# Reshaping a minibinder against a DUF6036 protein

The surface this minibinder covers belongs to a DUF6036 domain-containing protein from Pseudomonadota. It is a largely hydrophobic stretch of sheet, bordered by helices and two exposed strand edges. The binder lays a helix across it and pairs a strand with each edge.

Target: MVLGVELKDLELSDSLGAGSAFEQAHGFYLDPVSPLLPTLPGNWEYRLVRVALAGGITAGFLDPNDAAVSKYARGEPRDREWIRAGLEAGLLSAPIIASRFRDTQFLDEAEDRGARRLLAEDQAWLERR

Starting binder: FFDDVDLVRAIRENREEFARELERAARRLRPFAGDEVELVLRRRRDARGRRRRALARLRRTRR

Modelled complex:
């Protein structure tokens, strides 16, 4: 473990995550997400905006409306805040998100109903602004 | 936890340029009023074709 430059801190979260030198230098960080967990609409990969980066890396930016489906499925306070900010900024579309729900295999009926309830709440909120 | 050692190494070997390019790309995609952009990182197809991908959230430091 100590032979030469052993970079257990080579893991992405140690090098690029919260509290890293990367965040200190650039004012943002990367928070890894398990590739097996997000609830996403069908065909989300075809909607990625792809950007070539240094080192032969491609960043595929998730369509914000697809990301919103995943956040509605989780429904944490931070997710709700993110969604409303995007709706106000015109970067999310409630009608498109609703359409994406119909192309999404939710974990179970509770996740499906919860996501739909939260979307309805945000639509009502948008109308009252 | 990213599962792709080659991806992590490529990022580290190109850290400063990677950071500048990533931030520029995120800004071009109209920065969200919130502080998160969801993205998939992967190594371009080299020897292995479809390697496992790292999903990540780009988060702007608040405050």
């Amino acid at each position: 473990m100590v032979l030469g430059v052993e970079l257990k801190d080579l893991e992405l979260s140690d090098s690029l995550g919260a509290g890293s030198a990367f965040e200190q230098a650039h004012g943002f960080y990367l928070d890894p997400v398990s590739p097996l967990l997000p609830t996403l609409p069908g065909n989300w990969e075809y909607r990625l905006v792809r950007v070539a980066l240094a080192g032969g890396i491609t960043a595929g930016f998730l369509d914000p409306n697809d990301a919103a489906v995943s956040k509605y499925a989780r429904g944490e306070p931070r997710d709700r805040e993110w969604i409303r900010a995007g709706l106000e900024a015109g970067l999310l579309s409630a009608p498109i998100i609703a359409s994406r729900f119909r192309d999404t295999q939710f974990l179970d009926e509770a996740e499906d109903r919860g996501a739909r309830r939260l979307l309805a709440e945000d639509q009502a909120w948008l109308e009252r602004r | 936890f990213f599962d792709d050692v080659d991806l992590v190494r490529a990022i580290r070997e190109n850290r400063e340029e990677f950071a500048r390019e990533l931030e520029r790309a995120a800004r071009r995609l109209r920065p969200f009023a919130g502080d998160e952009v969801e993205l998939v990182l992967r190594r371009r197809r080299d020897a292995r074709g479809r390697r496992r991908r790292a999903l990540a959230r780009l988060r702007r430091t608040r405050r």

All structures and outcomes here come from a computational model, and real binding may differ. Each variant is built on and compared with the incumbent, the best design so far.

## Thr61Ser

Binder Thr61, in the tail, hydrogen-bonds to target Glu23 and Gly27. Serine here is predicted to strengthen binding and is carried forward. It keeps the Glu23 bond and the backbone pairing with Gly27, suggesting the methyl group is dispensable. New contacts appear elsewhere, but the cause of the gain is unclear.

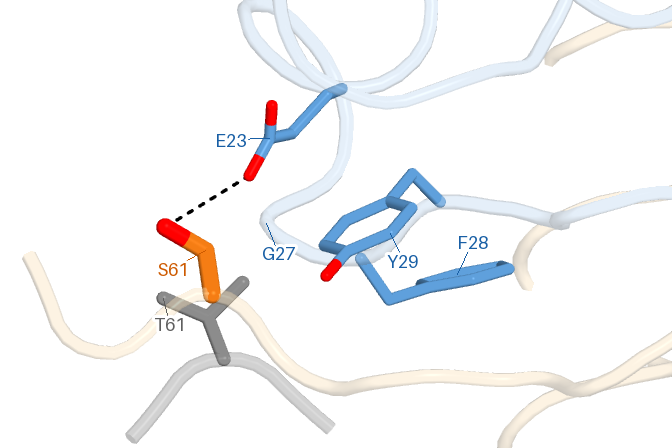
Thr61Ser near target Glu23 and Gly27, with the old side chain gray, the new one orange and target residues blue. The close-ups each come from a single predicted structure, whose polar contacts are dashed; a bond that most other predictions lack is treated as absent in the text.

## Glu36Arg and Leu55Ala

In the binder's first strand, Glu36 forms a salt bridge with target Lys71; in its second, Leu55 packs against target Val33, Pro35 and Pro38. The predicted effect is strongly negative, and the model cannot place the binder reliably. Charge reversal, lost hydrophobic packing or both could be responsible.

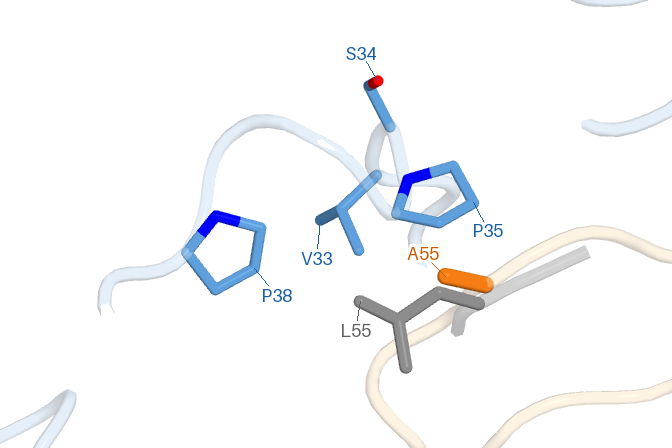
Leu55Ala beside target Val33, Pro35 and Pro38.

## Arg42Phe

Binder Arg42, in the first strand, pairs with the backbone of target Thr58 and bridges to Glu45, but lies near the like-charged Arg50. Predicted binding hardly changes, so the incumbent stays. Phenylalanine packs against target Arg50 and Thr58, perhaps offsetting the lost salt bridge.

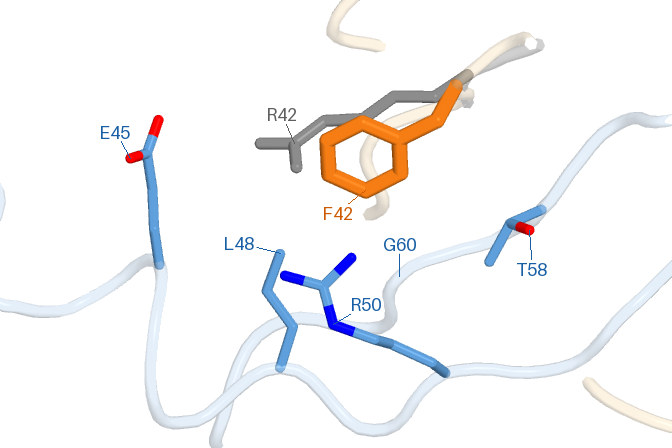
Arg42Phe among target Glu45, Arg50 and Thr58.

## Arg57Phe

Binder Arg57, in the second strand, pairs with the backbone of target Asp31, touches Val33 and sits near the positive Arg74. This mutation is predicted to weaken binding sharply. No dependable pose emerges, leaving no contacts to explain why.

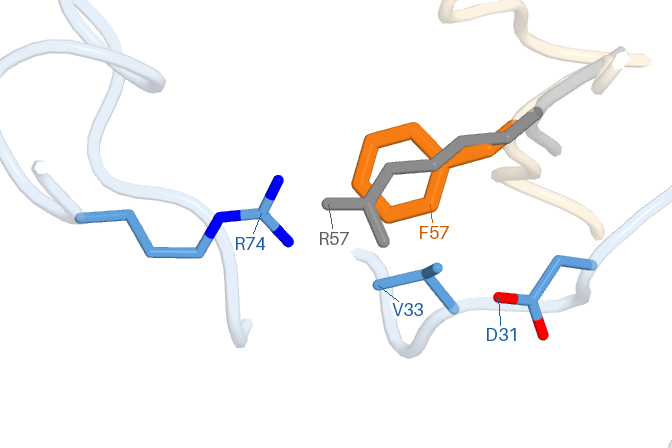
Arg57Phe near target Asp31, Val33 and Arg74.

## Ala19Val and Glu36Asp

The binder's helical Ala19 nestles against target Phe22, His26 and Phe28, while its Glu36 reaches target Lys71. The predicted effect is negative, with the pose again uncertain. Valine may crowd the rings, or the shorter aspartate may fall short of the lysine.

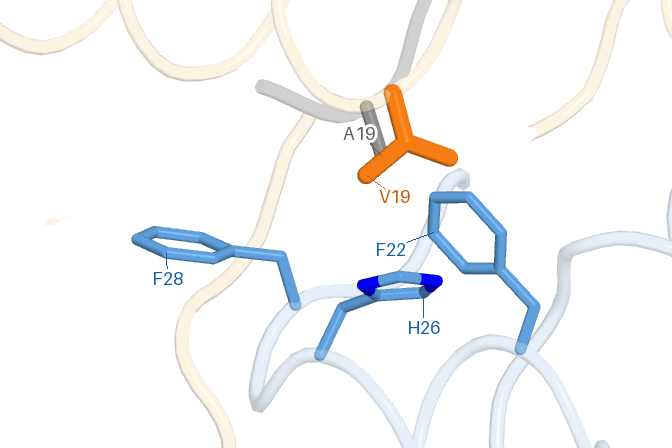
Ala19Val against target Phe22, His26 and Phe28.

## Arg30Tyr and Arg57Phe

Binder Arg30, in the loop after the helix, touches target Phe61 and Pro64 and hydrogen-bonds to the Leu62 backbone. Binder Arg57 still sits near target Arg74. Together the mutations are predicted to strengthen binding, and both join the incumbent.

Tyr30 keeps arginine's contacts and adds target Trp82, while Phe57 keeps its strand pairing and sheds a like-charge encounter. Since Phe57 alone fared badly, tyrosine makes the difference, probably because its ring suits this aromatic patch.

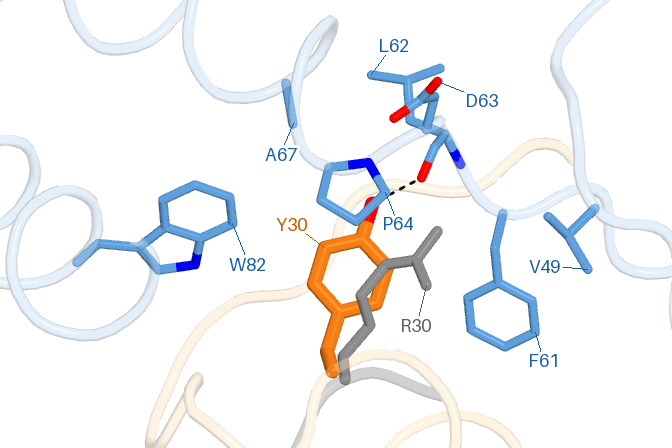
Arg30Tyr among target Phe61, Pro64 and Trp82.

## Arg15Pro and Leu29Ile

On the binder helix, Arg15 touches target Phe22 and hydrogen-bonds to His26, and Leu29 rests on target Val49 and Phe61. The pair is predicted to weaken binding. Both positions keep their packing partners, but the hydrogen bond disappears and the binder shifts. Proline, which disrupts helices, is the likelier cause.

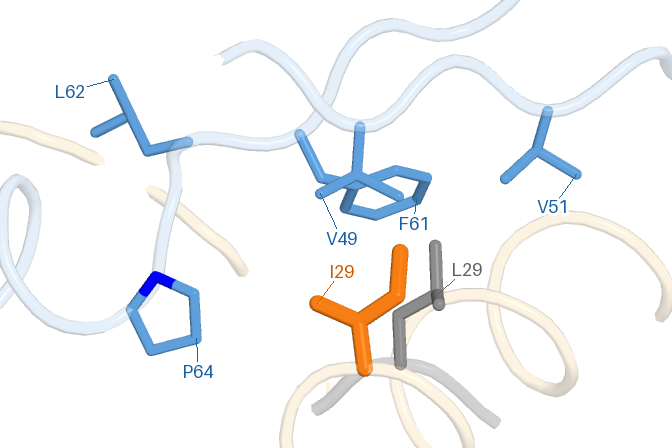
Leu29Ile beside target Val49 and Phe61.

## Arg44Pro

Binder Arg44, in the loop after the first strand, makes a backbone hydrogen bond with target Gly56. Proline has a negative predicted effect. It still touches Gly56 but loses the bond, plausibly because it has no amide hydrogen to donate.

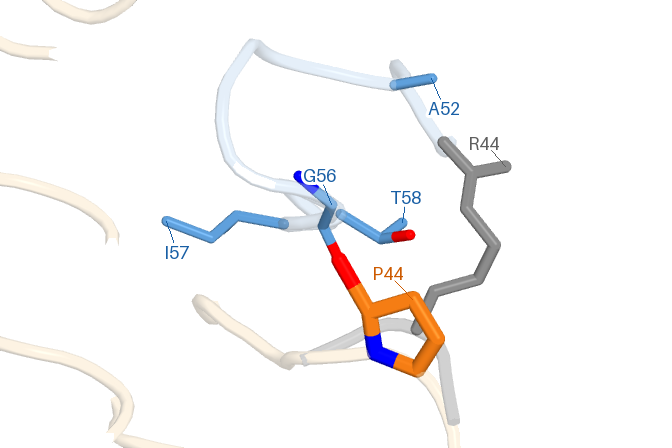
Arg44Pro next to target Gly56.

## Ala19Leu and Arg60Ala

Binder Ala19 contacts target Phe22, His26 and Phe28, and binder Arg60, ending the second strand, also leans on Phe28. Predicted binding weakens. Neither replacement touches Phe28, and binder Leu22 loses it too, so uncovering that ring may be the cost.

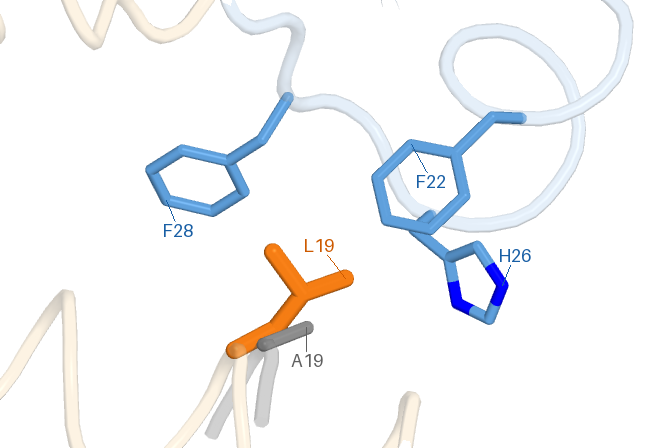
Ala19Leu near target Phe22, His26 and Phe28.

## Arg42Phe and Ala56Val

Binder Arg42 now holds only its backbone bond to target Thr58, and second-strand Ala56 merely grazes target Asp31, Pro32 and Val33. The predicted effect is positive, and both mutations are kept.

Phe42 packs against target Arg50 and Thr58, while Val56, a good strand former, reaches target Leu30 and Pro32. The earlier neutral result for Phe42 points toward valine, but the background has changed, so the credit is uncertain.

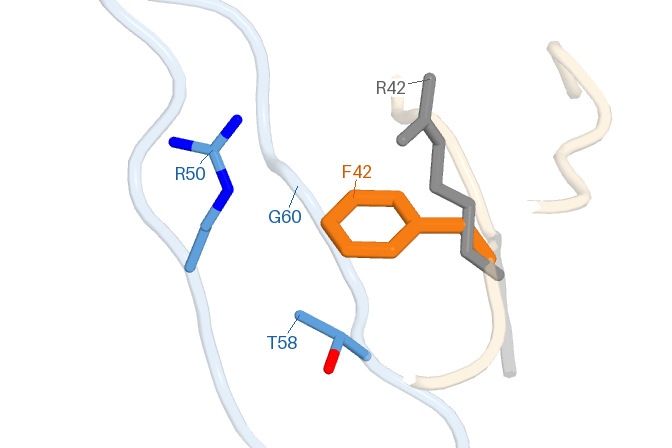
Arg42Phe beside target Arg50 and Thr58.

## Leu29Ile

Binder Leu29 lies on target Val49 and Phe61. Changed alone, it leaves predicted binding about level, and leucine stays. Isoleucine touches the same residues, which supports blaming proline for the earlier setback.

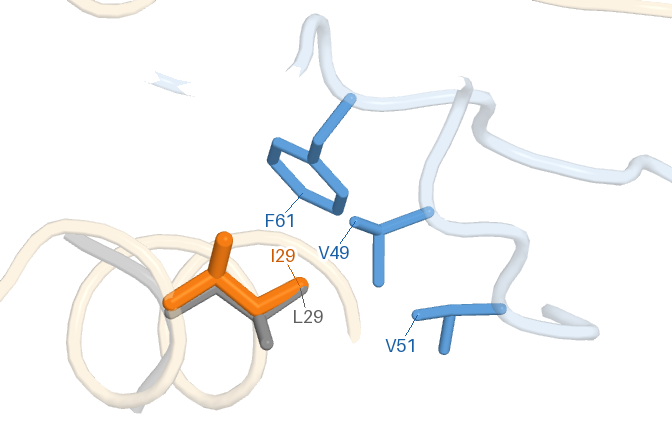
Leu29Ile against target Val49, Val51 and Phe61.

## Val5Leu and Tyr30Arg

Early in the binder helix, Val5 just brushes target Glu11, while binder Tyr30 packs against target Phe61, Pro64 and Trp82. This variant is predicted to weaken binding. Leu5 gains contact with Glu11, but Arg30 retains only the bond to target Leu62. That fits an important role for tyrosine, although two positions change.

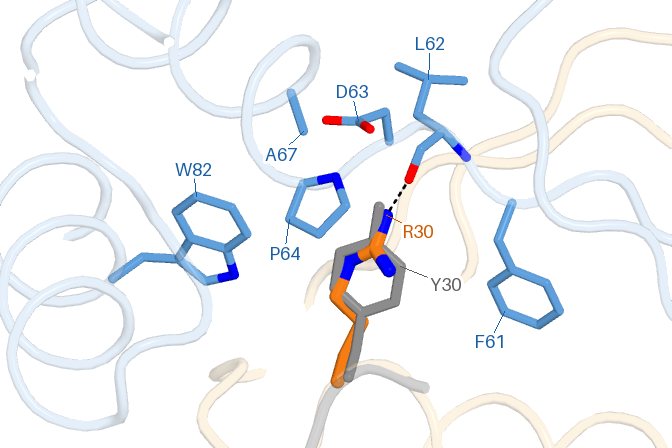
Tyr30Arg near target Phe61, Pro64 and Trp82.

## Ile11Lys

The binder's helical Ile11 packs against target Leu16 and Ile57. With lysine, the predicted effect is negative. It finds no lasting partner and nearby helix contacts fall away, probably because a charge is unwelcome on this hydrophobic patch.

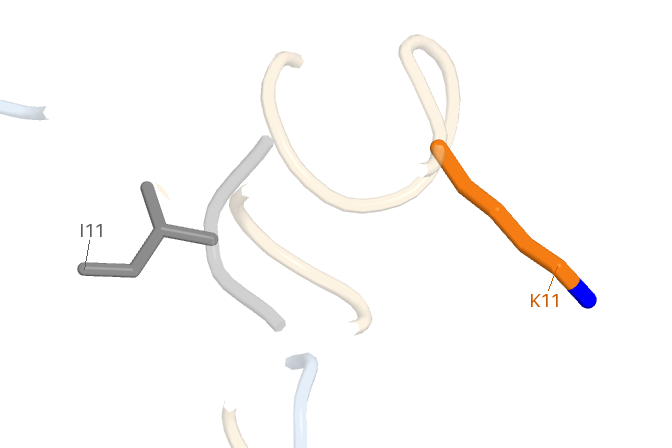
Ile11Lys, with the old binder laid onto the new pose and no target residue close enough to draw.

## Glu17Asp and Phe18Trp

Midway along the binder helix, Glu17 touches target Ala54, and Phe18 sits among target Phe22, Leu30, Leu53 and Ile57. These mutations are predicted to weaken binding greatly. Asp17 scarcely reaches Ala54; Trp18 gains target Leu16 and Ala54 but loses Ile57, and other helix contacts vanish. The larger ring may unseat the helix, though aspartate, a poor helix former, could contribute.

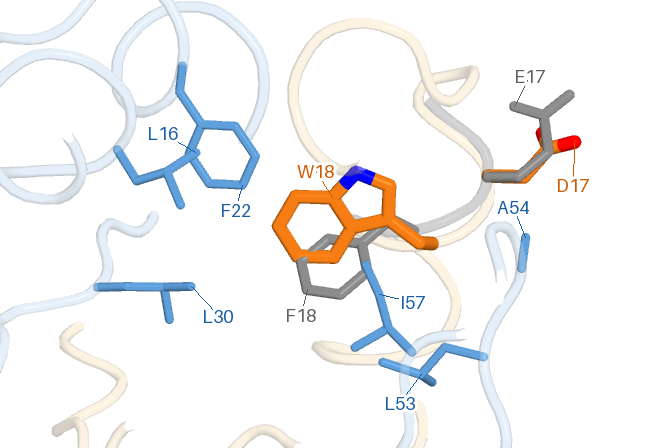
Phe18Trp and Glu17Asp near target Phe22, Leu53, Ala54 and Ile57.

## Ala19Phe and Leu41Phe

Binder Ala19 faces target Phe22, His26 and Phe28, and first-strand Leu41 packs against target Ile57 and Ala59. The predicted effect is heavily negative. Phe19 trades target His26 and Phe28 for Leu30, while Phe41 makes only glancing contact. Either ring may be too large for its site.

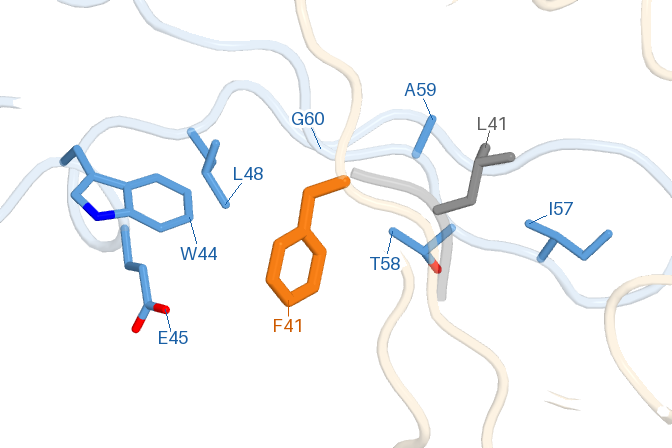
Leu41Phe near target Ile57, Thr58 and Ala59.

## Arg43Ala

Binder Arg43, just past the first strand, only skims target Gly55, Gly56 and Ile57. Alanine is predicted to strengthen binding and enters the incumbent. It makes little contact itself, but binder Phe42 now reaches target Leu48, and binder Arg51 hydrogen-bonds to target Thr58. Trimming the long side chain may let the loop settle.

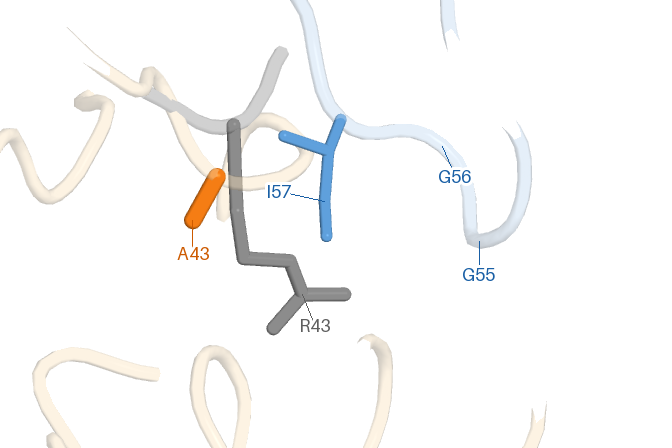
Arg43Ala beside target Gly55, Gly56 and Ile57.

## Phe42Met

Binder Phe42 packs against target Leu48, Arg50 and Thr58. Methionine makes little difference to predicted binding, so phenylalanine remains. Only the Thr58 packing and backbone bond survive, suggesting that the backbone matters most here.

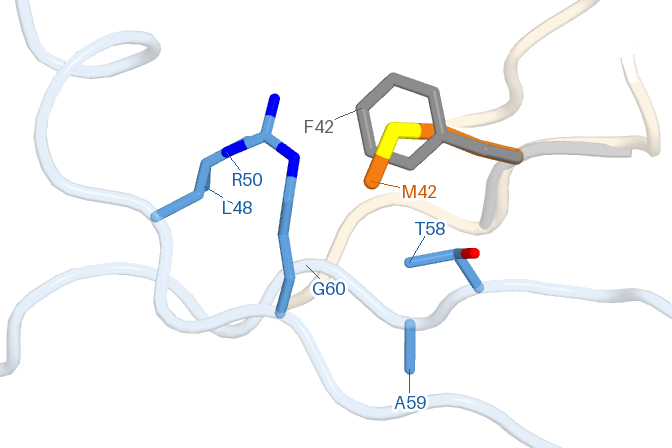
Phe42Met near target Leu48, Arg50 and Thr58.

## What this target wants from a binder

The best design carries Arg30Tyr, Arg42Phe, Arg43Ala, Ala56Val, Arg57Phe and Thr61Ser. It has a confidently modelled interface and is predicted to bind far more strongly than the start.

Best binder: FFDDVDLVRAIRENREEFARELERAARRLYPFAGDEVELVLFARRDARGRRRRALVFLRRSRR

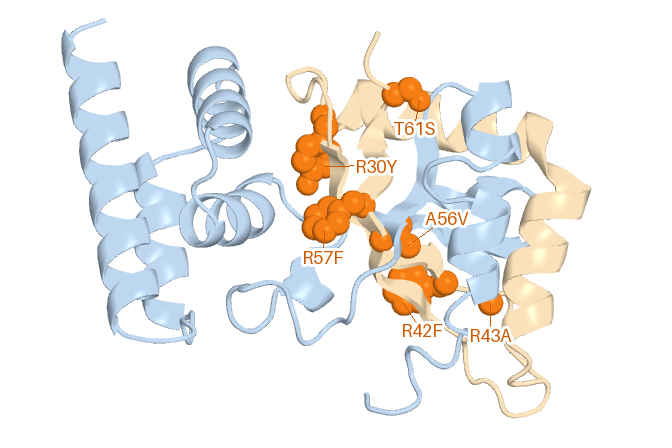
The final complex, with the target pale blue, the binder pale orange and side chains that differ from the start as orange spheres.

The predictions favor a closely fitted hydrophobic helix face. Binder Ile11, Phe18 and Leu22 cover target Leu16, Phe22, Leu30, Leu53 and Ile57, and position 29 accepts leucine or isoleucine. Alanine appears to suit binder position 19, although every larger residue there came with a second mutation. After the helix, the favored arrangement puts aromatic binder residues, Tyr30 and Phe32, against target Pro64 and Trp82.

The modelled strands pair with both target edges, Gly56 to Leu62 and Gly27 to Val33, the bond to Gly56 being seen in earlier incumbents. Along them, the favored binder has glutamate at 36 facing target Lys71, leucine at 41 and 55, valine at 56, and small residues at 43 and 61. Position 42 is tolerant, whereas phenylalanine at 57 is supported only alongside Tyr30.

The predictions argue against a charge at binder position 11, proline in the helix or at 44, and extra bulk where side chains already fit snugly.